Client: The target is UPF0102 protein JJ950_11425, from Hyphomicrobiales. Where does the starting design, a 75-residue minibinder, sit on it?

Target sequence: MADRQKAYRTGLQAEEIAARFLRSLGLEEIDRRARMAGGEIDLVVEDAETLVFVEVKARARLSDGVEAVSARQQSRIRAGLRAWLAAHDEDGARMASQNVRCDVVVVAPGHDPLHIPNAFSAAEDGGF

Starting binder: MTTEEEFDELSDMGAPLYEIKVDLEDRLEAAEEEGDEEAAERLREMLRELREIKEPLGARLTRVARRLHRERAAQ

A model of the two together, with the target as the first chain:
């Protein structure tokens, strides 16, 4: 019985697990697996003050997900978030009213997700 | 102890709490399927209380994870 329930839970996509966890923290999902010219964004979540671009890492152990996001990966994610804002914040209203940040959520079997807020800057040198 | 060892110990502390959460969630699903609303409400309350108990551990784990990340980035 417990093994069947664990198999059911491990069948959920890492993004769904992360989205449910972030919702429990008050961050509501507004986009998922958003395909942008600069790349795919795993999750976009928000509260009244903050727009959060989330990288979801699925790992065998939580500690394996506490790796630095490489400069190449950061650049790709930043390109994607700029494209997302261009498509969804055409008049700049979101940028005027919300802070933008990049988070990591690590998902591993048998554990609640690990949340690393502000894992890296949403802006590059002097950007945004 | 190393930051990684501290992280692993805190993570291991959380694993049994995660298993209790899963068990309570399974029981809640069964109560809802049977229409036993009294049991379902008690289970929802237990899950809320469990979440509150787990919150400080999660916060510590996040702080240790950020330290571990910084250490790994400096290598």
């Amino acid at each position: 019985m417990a093994d069947r329930q664990k198999a059911y839970r491990t069948g959920l996509q890492a993004e769904e697990i992360a989205a449910r966890f972030l919702r429990s923290l008050g961050l509501e999902e507004i986009d998922r697996r958003a395909r942008m010219a600069g790349g795919e964004i795993d999750l976009v979540v928000e509260d009244a003050e903050t727009l959060v671009f989330v990288e979801v890492k699925a790992r065998a152990r939580l500690s394996d997900g506490v790796e630095a996001v490489s400069a190449r990966q950061q650049s790709r994610i930043r390109a994607g978030l700029r494209a997302w804002l261009a498509a969804h914040d055409e008049d700049g209203a979101r940028m005027a009213s919300q802070n933008v940040r990049c988070d990591v959520v690590v998902v591993a079997p048998g554990h609640d997700p690990l949340h690393i807020p502000n894992a890296f800057s949403a802006a590059e040198d002097g950007g945004f | 102890m190393t930051t990684e060892e501290e992280f692993d110990e805190l993570s291991d502390m959380g694993a049994p709490l995660y298993e209790i959460k899963v068990d309570l969630e399974d029981r809640l699903e069964a109560a809802e399927e049977e229409g036993d609303e009294e049991a379902a409400e008690r289970l929802r309350e237990m899950l809320r209380e469990l979440r509150e108990i787990k919150e400080p551990l999660g916060a510590r784990l996040t702080r240790v994870a950020r330290r571990l990340h910084r250490e790994r980035a400096a290598q």

Consultant: Its two helices cover target residues L62 to A68 and G110 to P117, where hydrophobic side chains lie among acidic and polar ones. Structures and outcomes here are computed, not measured, with each edit's effect inferred from how a structure prediction model scores the interface.

Client: The first trial makes S11D and E19S in helix 1. Binder S11 hydrogen-bonds to target H111, and binder E19 grazes target G110. What happens?

Consultant: The pair is computed to be unfavorable, so the starting design remains the current lead. The aspartate keeps the hydrogen bond, and the serine brushes target M1. These contacts don't explain the decline.

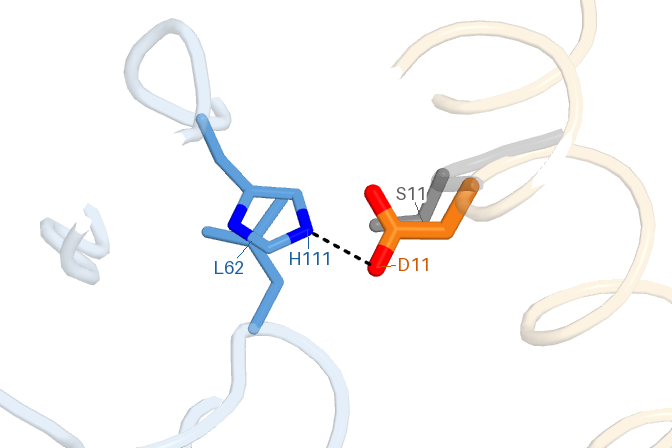
S11D beside target L62 and H111, with the old side chain gray, the new one orange and target residues blue. Dashes in these pictures mark polar contacts in a single prediction; the text goes by what most predictions agree on, which may be fewer bonds.

Client: What about H69I in helix 2, where the histidine rests against target A68?

Consultant: It is predicted to boost binding greatly, and joins the current lead. Isoleucine contacts target V66 and E67 as well as A68. A branched hydrocarbon probably suits this partly nonpolar surface better than a polar ring does.

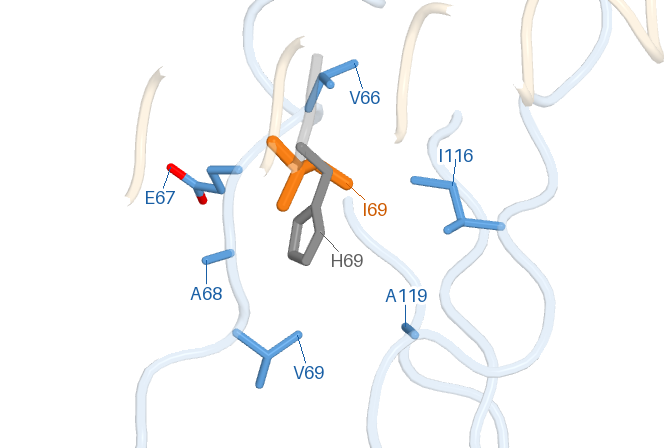
H69I among target V66, E67, A68, V69, I116 and A119.

Client: And Y18R with L68R? The tyrosine lies along target G110, H111 and D112, and the leucine meets target V66.

Consultant: That design is far inferior by the score. Both arginines keep those contacts, and binder R18 adds a hydrogen bond to the target H111 backbone, but binder R72 loses its bond to the target S63 backbone. Charge beside a valine may be costly, though neither edit is isolated.

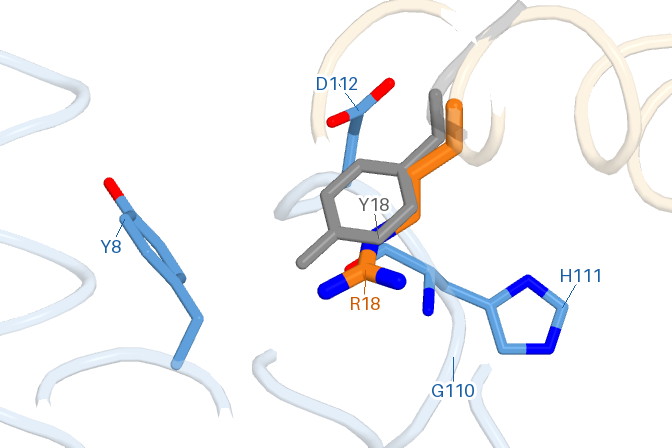
Y18R beside target Y8, G110, H111 and D112.

Client: Binder A65, in helix 2, sits against target V66 and L114. How does A65L fare?

Consultant: It is predicted to bind much more weakly. Leucine also reaches target I116, but binder I69 loses target E67 and A68, and binder R72 loses its bond to target S63. The extra bulk probably displaces neighboring contacts.

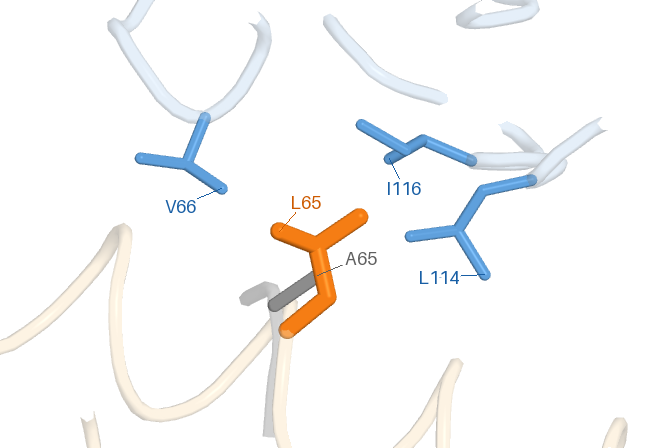
A65L with target V66, L114 and I116.

Client: What does Y18F do, removing the hydroxyl from the ring on the target's G110 to D112 loop?

Consultant: The predicted effect is neutral, and tyrosine stays. Phenylalanine covers the same loop, while binder D8 gains a hydrogen bond to target S63. The hydroxyl appears dispensable.

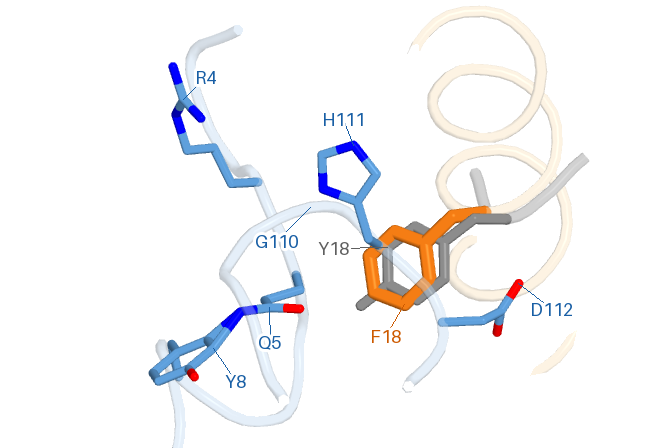
Y18F with target residues including G110, H111 and D112.

Client: Next come E4K and F7I in helix 1. The glutamate skims target S63, and the phenylalanine contacts target L62, S63, V66 and L114.

Consultant: This pair is superior by the score, and both edits join H69I in the current lead. The pose shifts, with lysine forming salt bridges to target D64 and E67 and isoleucine retaining target S63 and V66. Binder A65 trades target L114 for I116. Matching the acidic patch plausibly helps, but the smaller residue at binder position 7 could also contribute.

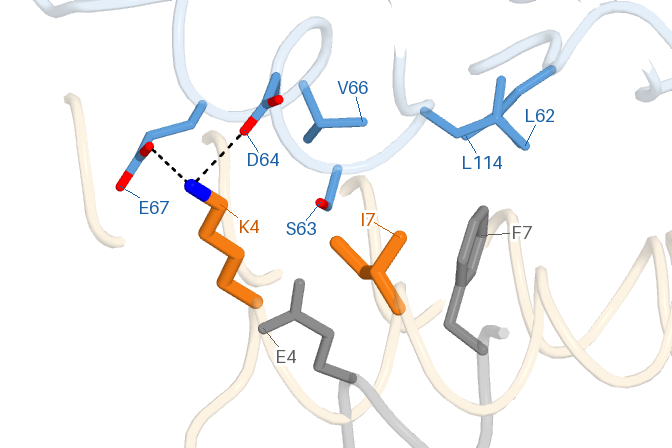
E4K and F7I near target L62, S63, D64, V66, E67 and L114.

Client: In helix 2, binder L61 leans on target L114. What follows from L61D?

Consultant: It is predicted to diminish binding sharply. The binder can't be placed reliably, so its new contacts are unknown. Aspartate likely removes a hydrophobic contact and brings a charge that is costly to bury.

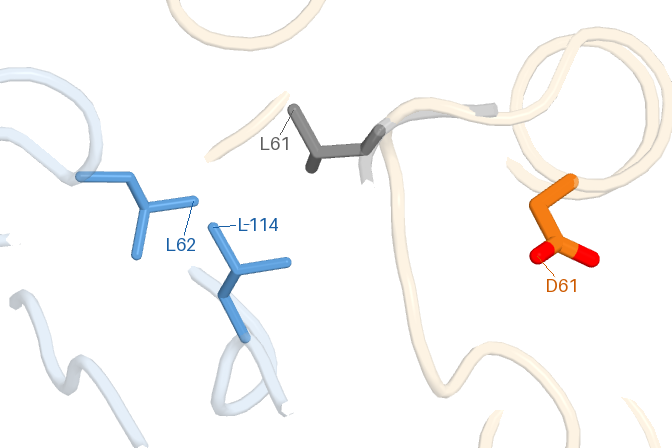
L61D laid onto the earlier pose, near target L62 and L114.

Client: Suppose L61D comes with T62Y. Next to the leucine on target L114, the threonine hydrogen-bonds to the target H115 backbone.

Consultant: The predicted effect is strongly negative, again without a reliable pose. L61D alone does similar damage, so this says little about tyrosine.

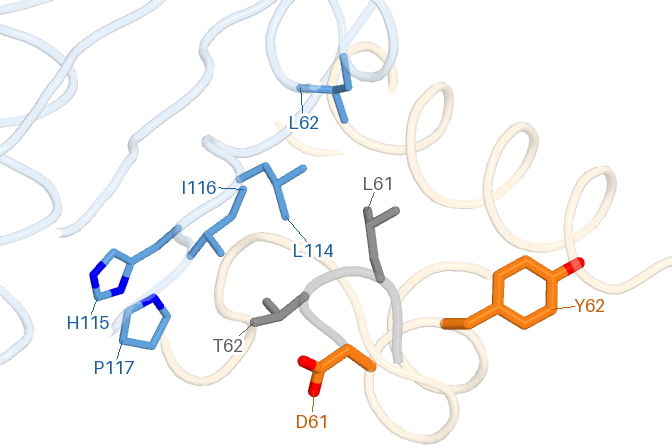
L61D and T62Y laid onto the earlier pose, near target L114, H115, I116 and P117.

Client: How about E29D, at a helix 1 position with no lasting target contact?

Consultant: It is about level with the current lead by the score, and isn't kept. Aspartate finds no steady partner either, so side-chain length probably matters little here.

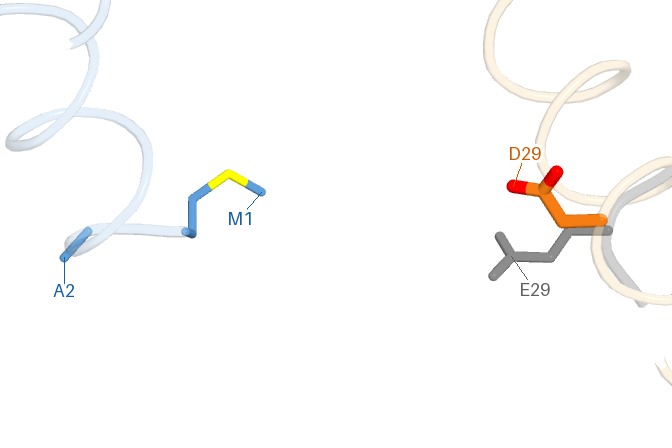
E29D with target M1 and A2.

Client: And E29H, replacing that same unengaged glutamate?

Consultant: Predicted binding is essentially unchanged, and glutamate stays. Histidine also makes no persistent contact, suggesting that this position lies outside the working interface.

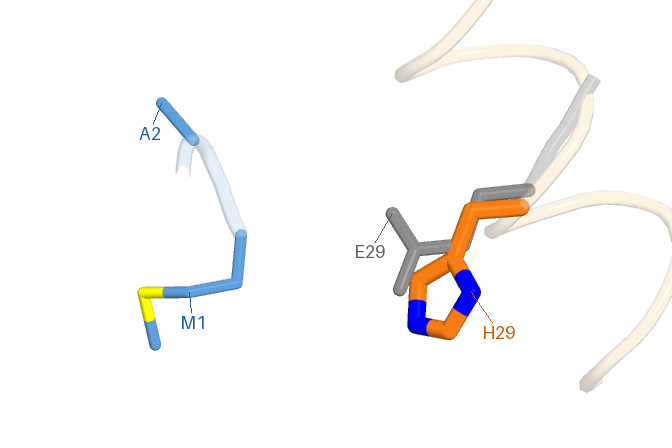
E29H with target M1 and A2.

Client: What of E25A with A65F? The glutamate lightly touches target R4, and the alanine now sits against target V66 and I116.

Consultant: Together they are computed to be highly unfavorable. Binder A25 has no steady contact. Phenylalanine adds target S63, G65 and L114, but binder K4 loses its salt bridge to target E67. As with A65L, crowding seems likely, although the second edit prevents firm attribution.

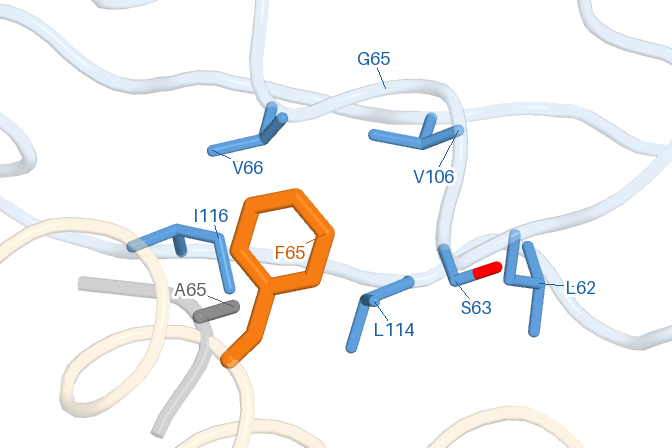
A65F with target residues including S63, G65, V66, L114 and I116.

Client: Binder R66 contacts target I116 and hydrogen-bonds to the backbone of target P117 and N118. What does R66S do?

Consultant: The computed effect is negligible, and arginine stays. Serine only grazes target I116 and lacks those bonds. Water may replace them at little cost.

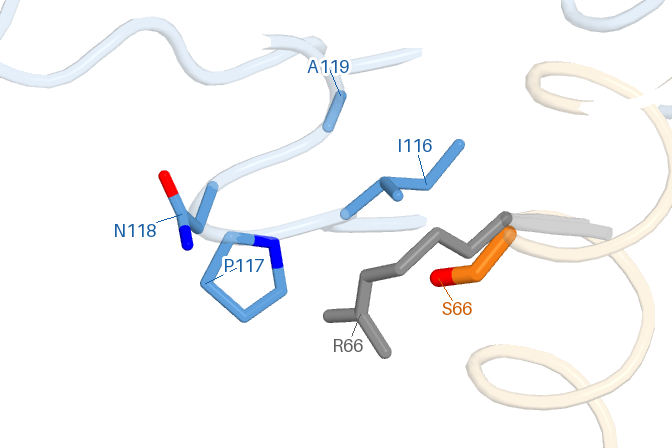
R66S beside target I116, P117, N118 and A119.

Client: And I69E? In the current lead, the isoleucine nestles among target V66, V69, V104, I116 and A119, with a backbone hydrogen bond to target Q74.

Consultant: The variant is predicted to bind far more weakly. Glutamate retains only target I116, the pose shifts, and binder K4 loses target E67. This hydrophobic pocket probably can't compensate for stripping water from a carboxylate.

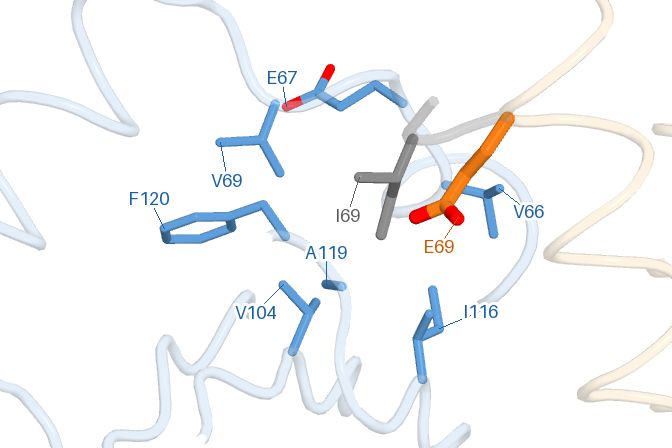
I69E with target residues including V66, V69, V104, I116 and A119.

Client: Now take K4Y and K21Q. The first lysine forms salt bridges with target D64 and E67, the second with target D112.

Consultant: By the score, the result is far inferior. In a shifted pose, tyrosine contacts only target S63, and glutamine scarcely reaches target D112. Losing charge pairing at both sites is a likely cause, but their shares can't be separated.

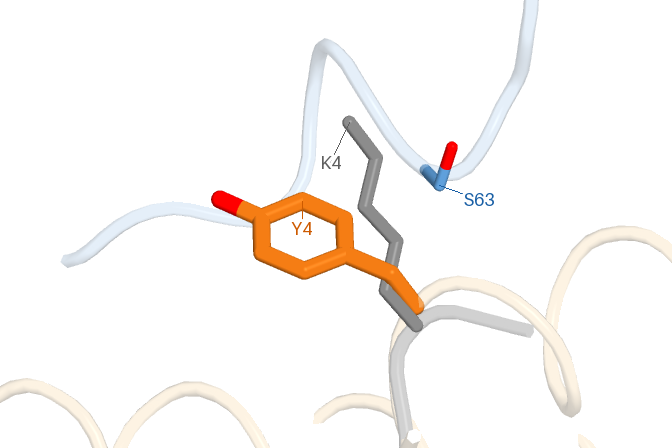
K4Y near target S63, with the old binder laid onto the new pose.

Client: What about D8E with R66E? The aspartate pairs with target R61 and hydrogen-bonds to target S63, while the arginine engages target I116 to N118.

Consultant: Predicted binding hardly moves, so neither is kept. Binder E8 keeps the hydrogen bond without the salt bridge, and binder E66 just brushes target I116 and P117. Together with R66S, this suggests that binder position 66 is tolerant.

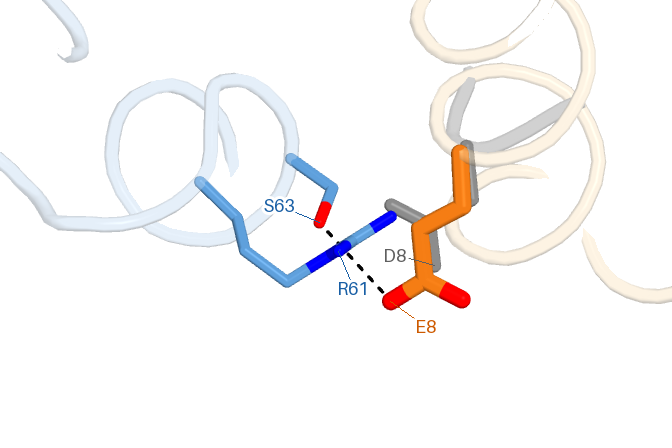
D8E beside target R61 and S63.

Client: How do K4E and E25D fare? The lysine bridges to target D64 and E67, and the glutamate grazes target R4.

Consultant: Their predicted effect is negative. Binder E4 lies near the like-charged target D64, and binder D25 has no steady contact. The pose shifts, and binder K21 loses its bridge to target D112. Repulsion is plausible and fits the earlier E4K trial, though position 4 never changes alone.

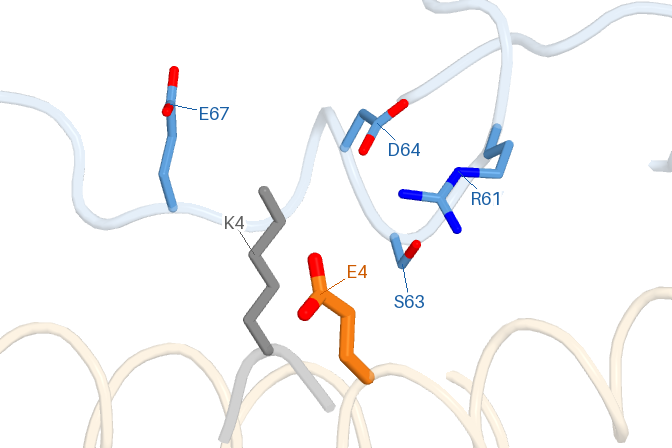
K4E near target R61, S63, D64 and E67.

Client: And A65P, at the alanine against target V66 and I116?

Consultant: It is predicted to diminish binding greatly. Proline contacts target L114 and I116, while binder K4 and L68 lose packing against target E67. Proline may distort the helix. With the leucine and phenylalanine variants, this suggests a close fit that tolerates little change in shape.

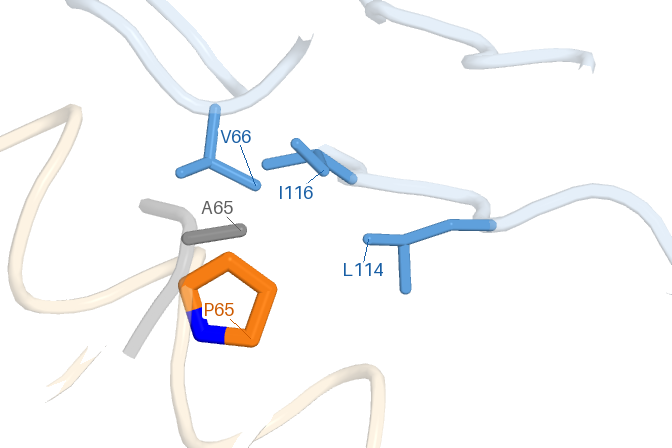
A65P with target V66, L114 and I116.

Client: Which design is best overall?

Consultant: The one carrying E4K, F7I and H69I. It is predicted to bind much more tightly than the start, with a confidently modelled interface.

Final binder: MTTKEEIDELSDMGAPLYEIKVDLEDRLEAAEEEGDEEAAERLREMLRELREIKEPLGARLTRVARRLIRERAAQ

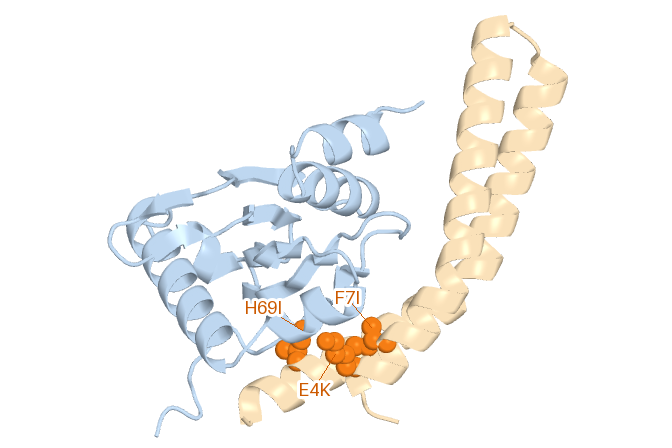
The final complex, with the target pale blue, the binder pale orange and the E4K, F7I and H69I side chains as orange spheres.

Client: So what does this target want from a binder?

Consultant: The predictions favor a hydrophobic face on binder helix 2: isoleucine at 69 for the pocket around target V66, V104 and I116, leucine at 61 against target L114, and a small, helix-friendly alanine at 65.

On helix 1, they favor lysine at 4 facing target D64 and E67, together with isoleucine at 7. They also support keeping the binder's lysine at 21 near target D112, an aromatic ring at 18 and leucine at 68, though all these preferences rest largely on paired edits. Binder positions 29 and 66 appear permissive.

They argue against acidic residues at binder positions 61 and 69, and against bulk or proline at 65. Less certainly, they disfavor giving up the positive charges that face the target's acidic residues.